# Reading side-chain swaps in a minibinder against YybR

The target is the putative HTH-type transcriptional regulator YybR.

Target sequence: MADGSGLDELVGERRRLLDEVLDKWSISVLMLLCDSPQRFSRLKRSLGGITQKSLTLTLRRLERNGMVERIVISSSPVAVEYRITELGRSIESPLVAMSEWAVANLTAVDQARARYDARLDADGEGRGSR

Starting binder: MDLLEQRRKYLEIVMPRGRADEMLEAFKEVLKNSPNKEEVRFVGYLLLAVIRKAARIGQNPNATEEEKKEAVEKMKKIFYAFINSL

Modelled complex:
């Protein structure tokens, strides 16, 4: 329920930003562009199975959020590169932290999943359809 | 020729030298040649971010020798894990 307070609006905008940036295509584009500016076709080849439409939308979103710049590098013929901004690059540190957390805790998570699944099998609750 | 065997040569030749800059560039080359599947590439680009951070530590003249050694060992572990997941 939205109540319209300034705090609720601030929280809502932060959530929207996180949703748009933490998408897997957005993350992959940003991490790839940390190495060097790249043209659209090279980004598409590097991202493994992204469609042209999805990459276009992802780049527009990142550009709108100030994470990526679209730079015209020549005009005859027109050539365009995409470059990460300082703002875009700043997400690398929290992404590294999250990746390190996942690596360090995967075993504990797998153990917890196994206990949960064993309890569901014993209770019969995990079968769902019969 | 088996591309995975080429990547293992990086682990047998480049990684034993312990040079952070060479390991970063080797990981980029392995990732560039990895299977063109979103799940492989997404994980690869996340690991690249971790390897870039570790390489900065390993190349930092102000880092302690222990910090540099830990950074290099982290890079080796990540590199090996990624190649074996392919």

Structures and outcomes alike are computed: a prediction, not an assay, decides each verdict.

## 1. Binder positions 45 and 49

Compared with the starting design, the binder carrying tyrosine 45 to histidine and alanine 49 to isoleucine shows a predicted loss of affinity. On binder helix 3, Tyr45 lies against target Ser28, Leu32 and Ser46, while Ala49 meets target Met31. A smaller ring or a bulkier neighbour could spoil that fit, but the variant cannot be placed reliably. The starting design remains the current lead.

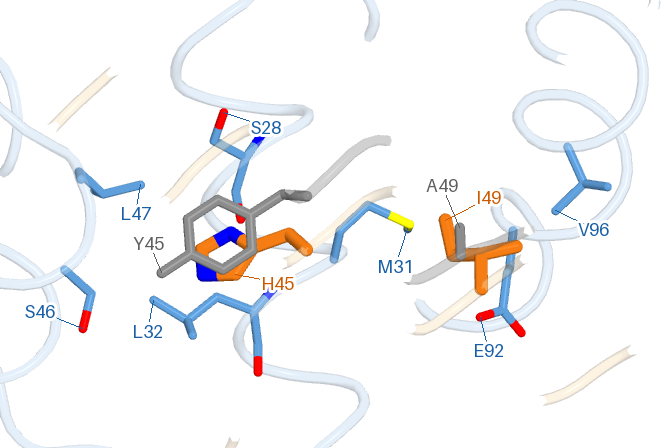
Tyrosine 45 to histidine and alanine 49 to isoleucine (old gray, new orange) are overlaid on the earlier pose, with target Ser28, Met31 and Leu32 in blue. Throughout, dashed lines are the polar contacts of just the one model drawn; only those that persist from model to model count as bonds in the text.

## 2. Binder positions 28 and 49

Introduced together, lysine 28 to histidine and alanine 49 to glutamine severely compromise predicted affinity. Lys28, on binder helix 2, forms a salt bridge with target Asp35 that a mostly neutral histidine is unlikely to keep. Glutamine may also crowd target Met31, though the new pose is uncertain.

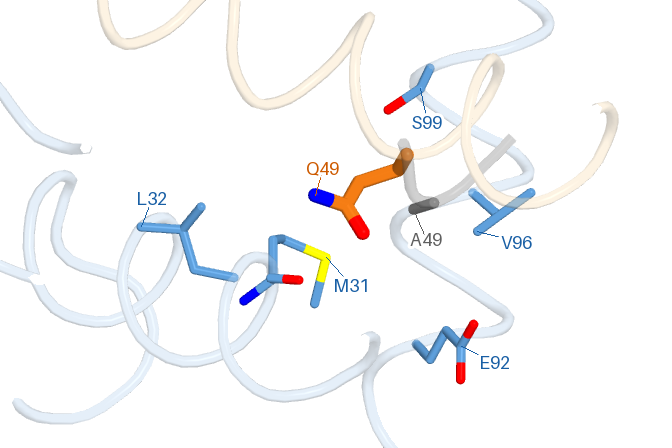
Alanine 49 to glutamine is shown with target Met31, Glu92 and Val96.

## 3. Binder positions 42 and 48

For the variant with phenylalanine 42 to methionine and leucine 48 to glutamate, predicted binding deteriorates. On binder helix 3, Phe42 rests against target Lys24 and Ile27, and Leu48 grazes target Asp35. Lost ring packing and repulsion between acids are plausible causes, without a dependable pose to confirm either.

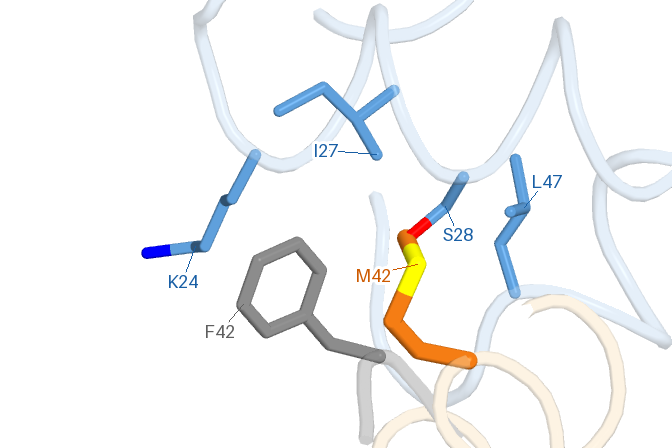
Phenylalanine 42 to methionine is overlaid on the earlier pose, with target Lys24 and Ile27.

## 4. Binder positions 10 and 49

Once tyrosine 10 to histidine and alanine 49 to proline are introduced, the modelled interaction strengthens. Position 10, on binder helix 1, has no lasting contact before or after. Pro49 keeps target Met31 and adds Glu92 and Val96. Proline often strains helices, but its compact ring may suit this space.

Elsewhere, binder Arg7 pairs with target Asp35, and binder Leu48 and Lys77 reach target Met31 and Val103, respectively, while some contacts with target Ser46 and Ile27 disappear. Both swaps enter the current lead, with neither earning sole credit.

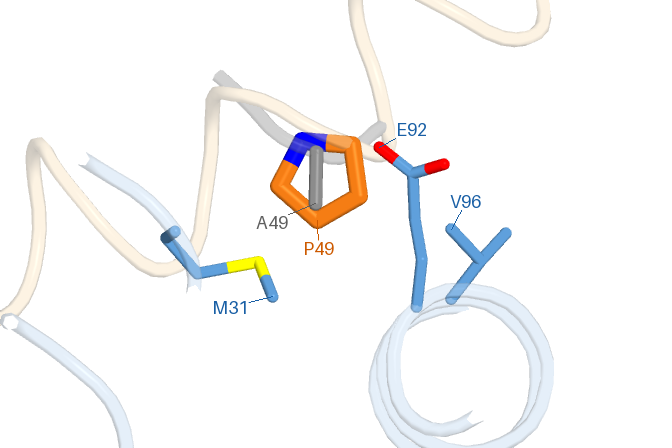
Alanine 49 to proline is shown with target Met31, Glu92 and Val96.

## 5. Binder positions 49 and 56

If we introduce proline 49 to lysine and arginine 56 to histidine, we expect much looser binding. Lysine puts a long, charged chain where proline meets target Met31 and Val96, and histidine probably forfeits binder Arg56's salt bridge to target Glu92. No reliable pose emerges.

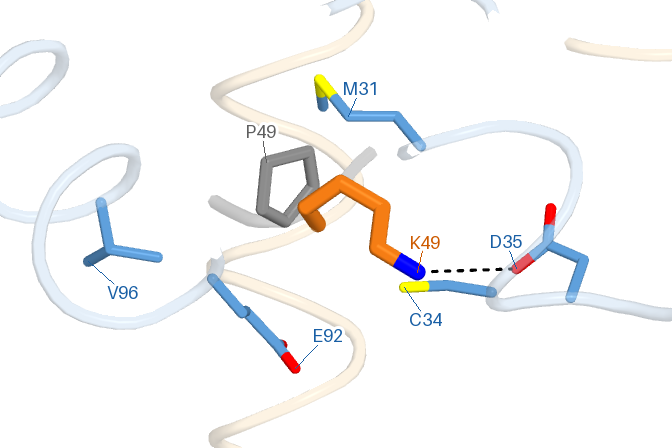
Proline 49 to lysine is shown with target Met31, Glu92 and Val96.

## 6. Binder positions 42 and 52

Against the current lead, the binder carrying phenylalanine 42 to histidine and arginine 52 to histidine shows a large predicted loss of affinity. Binder His42 lets go of target Lys24 and Ile27. Binder His52 touches target Met31 and Cys34 and hydrogen-bonds to Glu92, but lacks arginine's salt bridges to Asp35 and Glu92. The pose also shifts, suggesting that the old residues help anchor it.

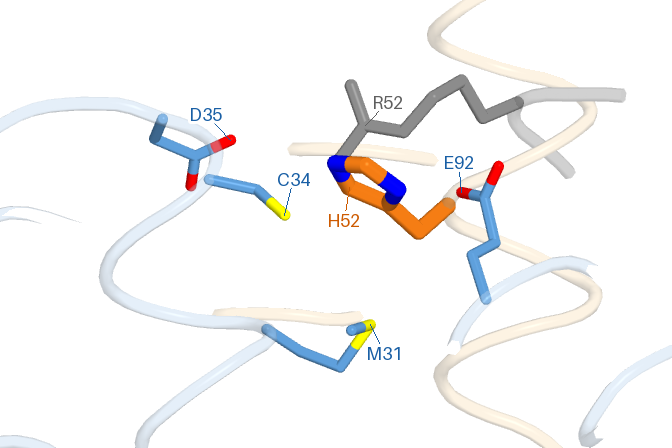
Arginine 52 to histidine is shown with target Met31, Cys34, Asp35 and Glu92.

## 7. Binder positions 45 and 53

Introduced into the binder, tyrosine 45 to phenylalanine and lysine 53 to glutamine give a much lower predicted affinity. Helix 3 loses the hydroxyl available to bond with the backbone of target Ser46, and the charge that pairs with target Glu100. The pose is uncertain, and this variant cannot separate the two losses.

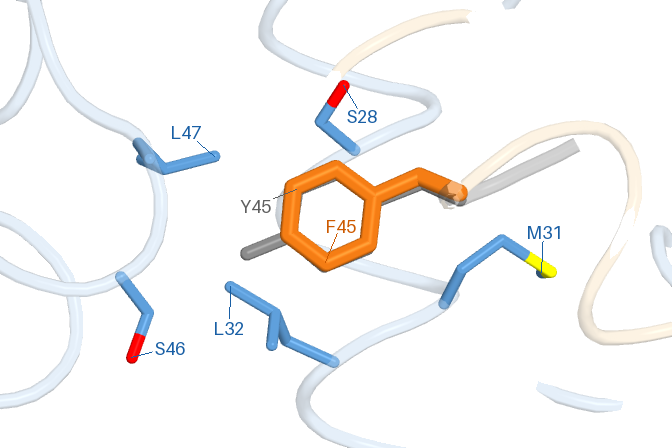
Tyrosine 45 to phenylalanine is shown with target Ser28, Leu32, Ser46 and Leu47.

## 8. Binder positions 53 and 82

For the variant with lysine 53 to leucine and phenylalanine 82 to methionine, computed binding deteriorates sharply. Leucine cannot form a salt bridge with target Glu100, and binder helix 4 loses the ring lying against target Ser99. Either could matter, but the variant has no trustworthy placement.

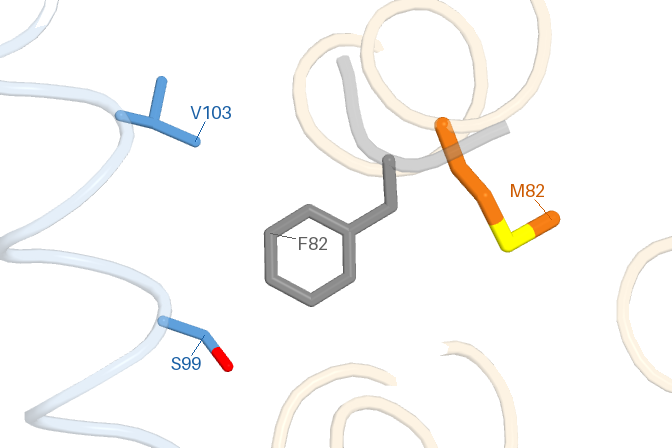
Phenylalanine 82 to methionine is overlaid on the earlier pose, with target Ser99 and Val103.

## 9. Binder positions 7 and 49

Once arginine 7 to phenylalanine and proline 49 to arginine are introduced, the predicted interaction weakens greatly. Binder Arg49 gains salt bridges to target Asp35 and Glu92 but leaves Val96. Binder position 7 releases target Asp35, and binder Leu48 leaves target Met31. The new charge pairs apparently fail to repay these losses.

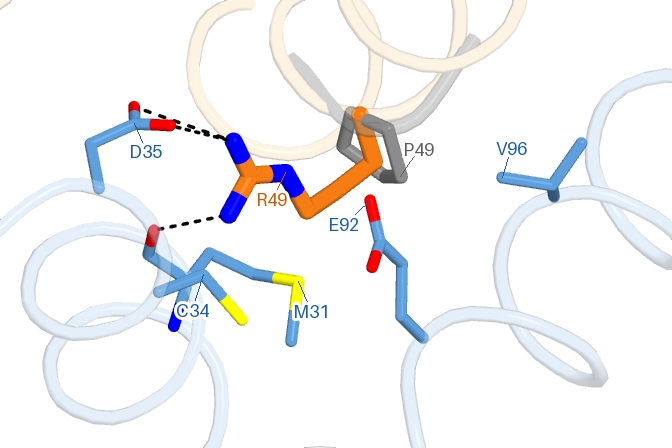
Proline 49 to arginine is shown with target Met31, Asp35, Glu92 and Val96.

## 10. Binder positions 56 and 74

If we introduce arginine 56 to asparagine and lysine 74 to arginine, we see far looser predicted binding. Short, neutral asparagine cannot keep the salt bridge to target Glu92. The helix 4 swap preserves charge beside target Glu100, so position 56 is the likelier culprit, although the pose is unresolved.

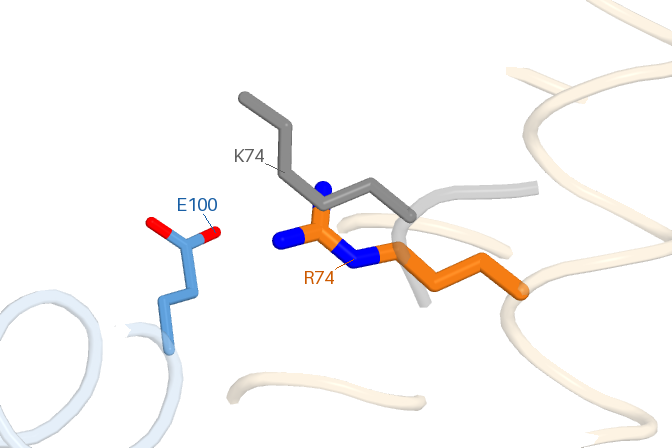
Lysine 74 to arginine is shown with target Glu100.

## 11. Binder positions 6 and 82

Relative to the current lead, the binder carrying glutamine 6 to aspartate and phenylalanine 82 to threonine shows a steep predicted loss of affinity. Binder Thr82 leaves target Ser99 and only brushes Val103. Binder Asp6 makes no stable contact and may be repelled by target Asp35, whose salt bridge to binder Arg7 gives way to one with Lys28.

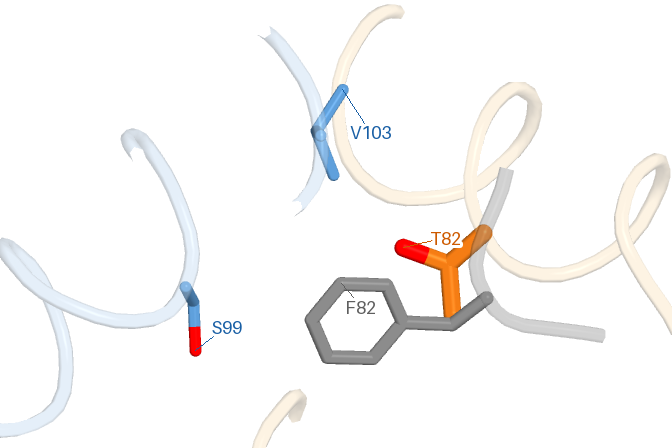
Phenylalanine 82 to threonine is shown with target Ser99 and Val103.

## 12. Binder positions 42 and 46

Introduced together, phenylalanine 42 to arginine and leucine 46 to phenylalanine badly compromise modelled affinity. Arginine brings like charge toward target Lys24, and phenylalanine adds bulk where leucine skims target Ile27 and Leu95. Without a credible pose, repulsion and crowding remain conjectures.

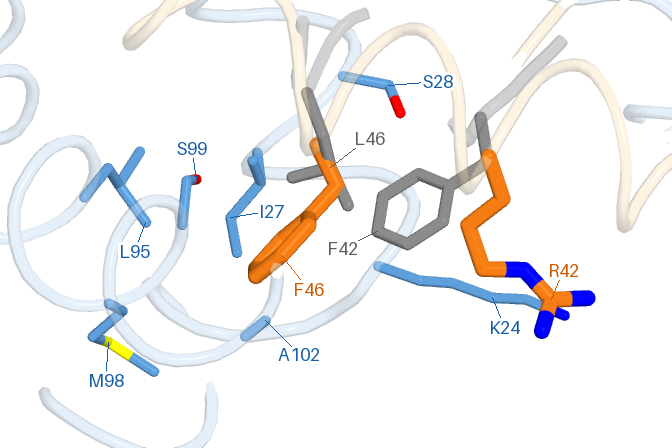
Leucine 46 to phenylalanine and phenylalanine 42 to arginine are shown with target Lys24, Ile27 and Leu95.

## 13. Binder positions 7 and 45

For the variant with arginine 7 to methionine and tyrosine 45 to phenylalanine, predicted binding improves greatly. Binder Met7 gives up the salt bridge to target Asp35. Binder Phe45 keeps target Ser28, Leu32 and Leu47 but loses the hydrogen bond to Ser46. Helix 1 engages anew, perhaps explaining the gain: binder Asp2 pairs with target Arg42 and touches Ser46, while binder Gln6 bonds to the backbone of target Leu32.

Phe45 also appears in variant 7, so its partner swap evidently matters. Both swaps join the current lead.

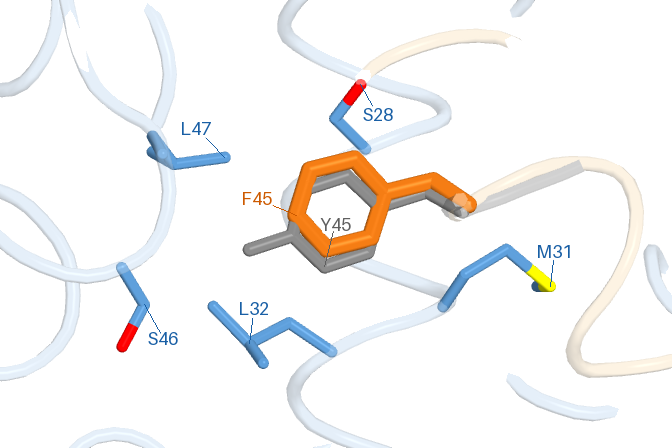
Tyrosine 45 to phenylalanine is shown with target Ser28, Leu32, Ser46 and Leu47.

## 14. Binder positions 42 and 48

Once phenylalanine 42 to valine and leucine 48 to glutamate are introduced, the computed interaction weakens markedly. The smaller valine keeps target Lys24 but misses Ile27, and glutamate abandons target Met31. Binder Pro49 also loses target Val96, so eroded hydrophobic packing is a likely cause.

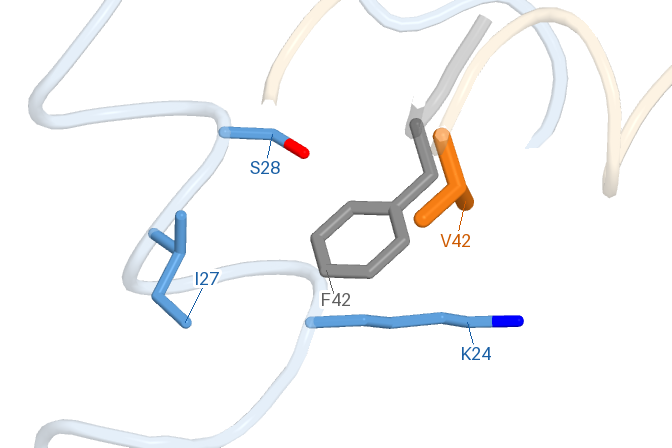
Phenylalanine 42 to valine is shown with target Lys24, Ile27 and Ser28.

## 15. Binder positions 52 and 78

If we introduce arginine 52 to lysine and isoleucine 78 to threonine, we expect much looser binding. Lysine retains the salt bridges to target Asp35 and Glu92, but neither the backbone hydrogen bond to Met31 nor the contact with Cys34. On binder helix 4, Thr78 keeps target Val103 and loses Glu100. Charge alone may not replace arginine, though threonine could share the blame.

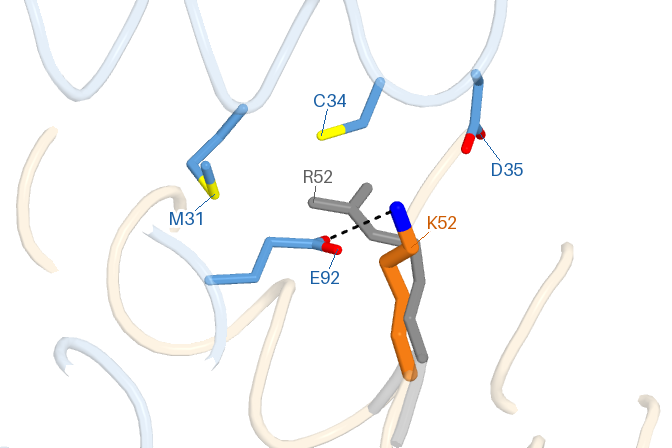
Arginine 52 to lysine is shown with target Met31, Cys34, Asp35 and Glu92.

## 16. Binder positions 49 and 78

Compared with the current lead, the binder carrying proline 49 to glutamate and isoleucine 78 to alanine shows a large predicted loss of affinity. Glutamate may repel target Glu92, and alanine offers less surface to target Glu100 and Val103. The pose is too uncertain to check either idea.

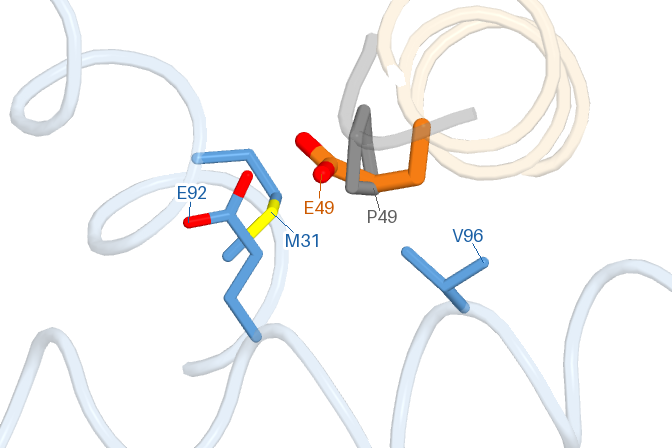
Proline 49 to glutamate is shown with target Met31, Glu92 and Val96.

## 17. Binder positions 41 and 49

Introduced into the binder, arginine 41 to lysine and proline 49 to alanine lower predicted affinity. Lysine only grazes target Gly48, a loop residue that arginine lies against. Alanine keeps target Glu92 but loses Met31 and Val96, consistent with proline filling this site better, although the swap is not tested alone.

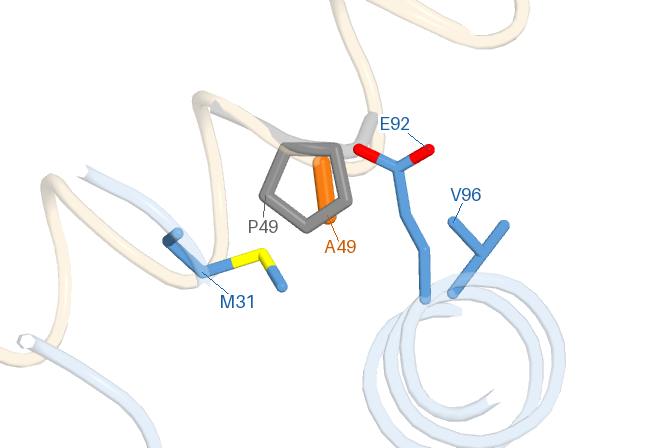
Proline 49 to alanine is shown with target Met31, Glu92 and Val96.

## 18. Binder positions 42 and 52

For the variant with phenylalanine 42 to tryptophan and arginine 52 to tyrosine, modelled binding deteriorates severely. Tryptophan still covers target Lys24 and Ile27. Tyrosine keeps the backbone bond to target Met31 but cannot form salt bridges with Asp35 and Glu92, and binder Lys74 releases target Glu100. Lost charge pairing plausibly explains the decline.

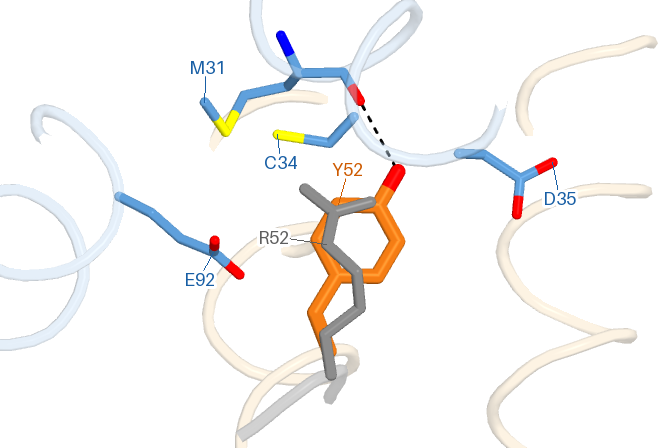
Arginine 52 to tyrosine is shown with target Met31, Cys34, Asp35 and Glu92.

## 19. Binder positions 48 and 52

Once leucine 48 to tyrosine and arginine 52 to valine are introduced, the predicted interaction weakens greatly. Tyrosine keeps target Met31 and adds a hydrogen bond to Asp35, but valine makes no lasting contact. The new bond seems a poor exchange for arginine's network.

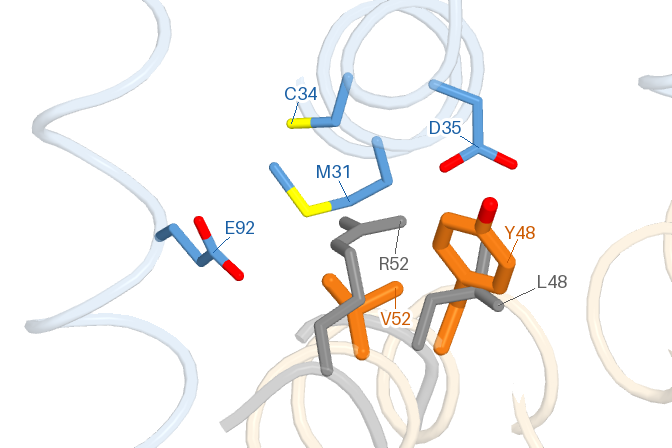
Arginine 52 to valine and leucine 48 to tyrosine are shown with target Met31, Asp35 and Glu92.

## What the predictions favor

The best design is variant 13, predicted to bind far better than the start. It carries arginine 7 to methionine, tyrosine 10 to histidine, tyrosine 45 to phenylalanine and alanine 49 to proline.

Final binder: MDLLEQMRKHLEIVMPRGRADEMLEAFKEVLKNSPNKEEVRFVGFLLLPVIRKAARIGQNPNATEEEKKEAVEKMKKIFYAFINSL

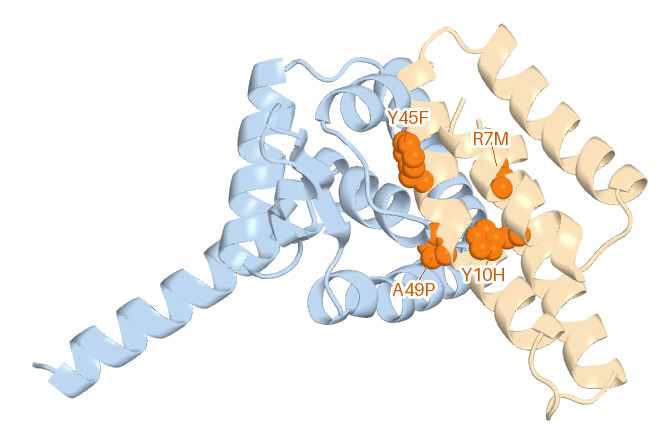
The final complex shows the target in pale blue, the binder in pale orange and the changed side chains as orange spheres.

Because swaps come in pairs, each positional preference is an inference. On binder helix 3, the predictions favor nonpolar packing: Phe42 against target Lys24 and Ile27, Phe45 against target Leu32 and Leu47, Leu48 against target Met31, and compact Pro49 against target Met31 and Val96.

They also favor positive binder side chains facing the target's acids: Arg52 for Asp35 and Glu92, Arg56 for Glu92, and Lys53 and Lys74 for Glu100. Helix 4 supplies large hydrophobic residues, Ile78 and Phe82, around target Val103. Helix 1 adds polar contacts from Asp2, Gln6 and His10 to target Arg42, Leu32 and Asp35, respectively.

The predictions argue against replacing binder Phe42 or Arg52, even with similar residues, neutralizing position 53 or 56, putting glutamate at 48 or long side chains at 49, and shrinking 78 or 82.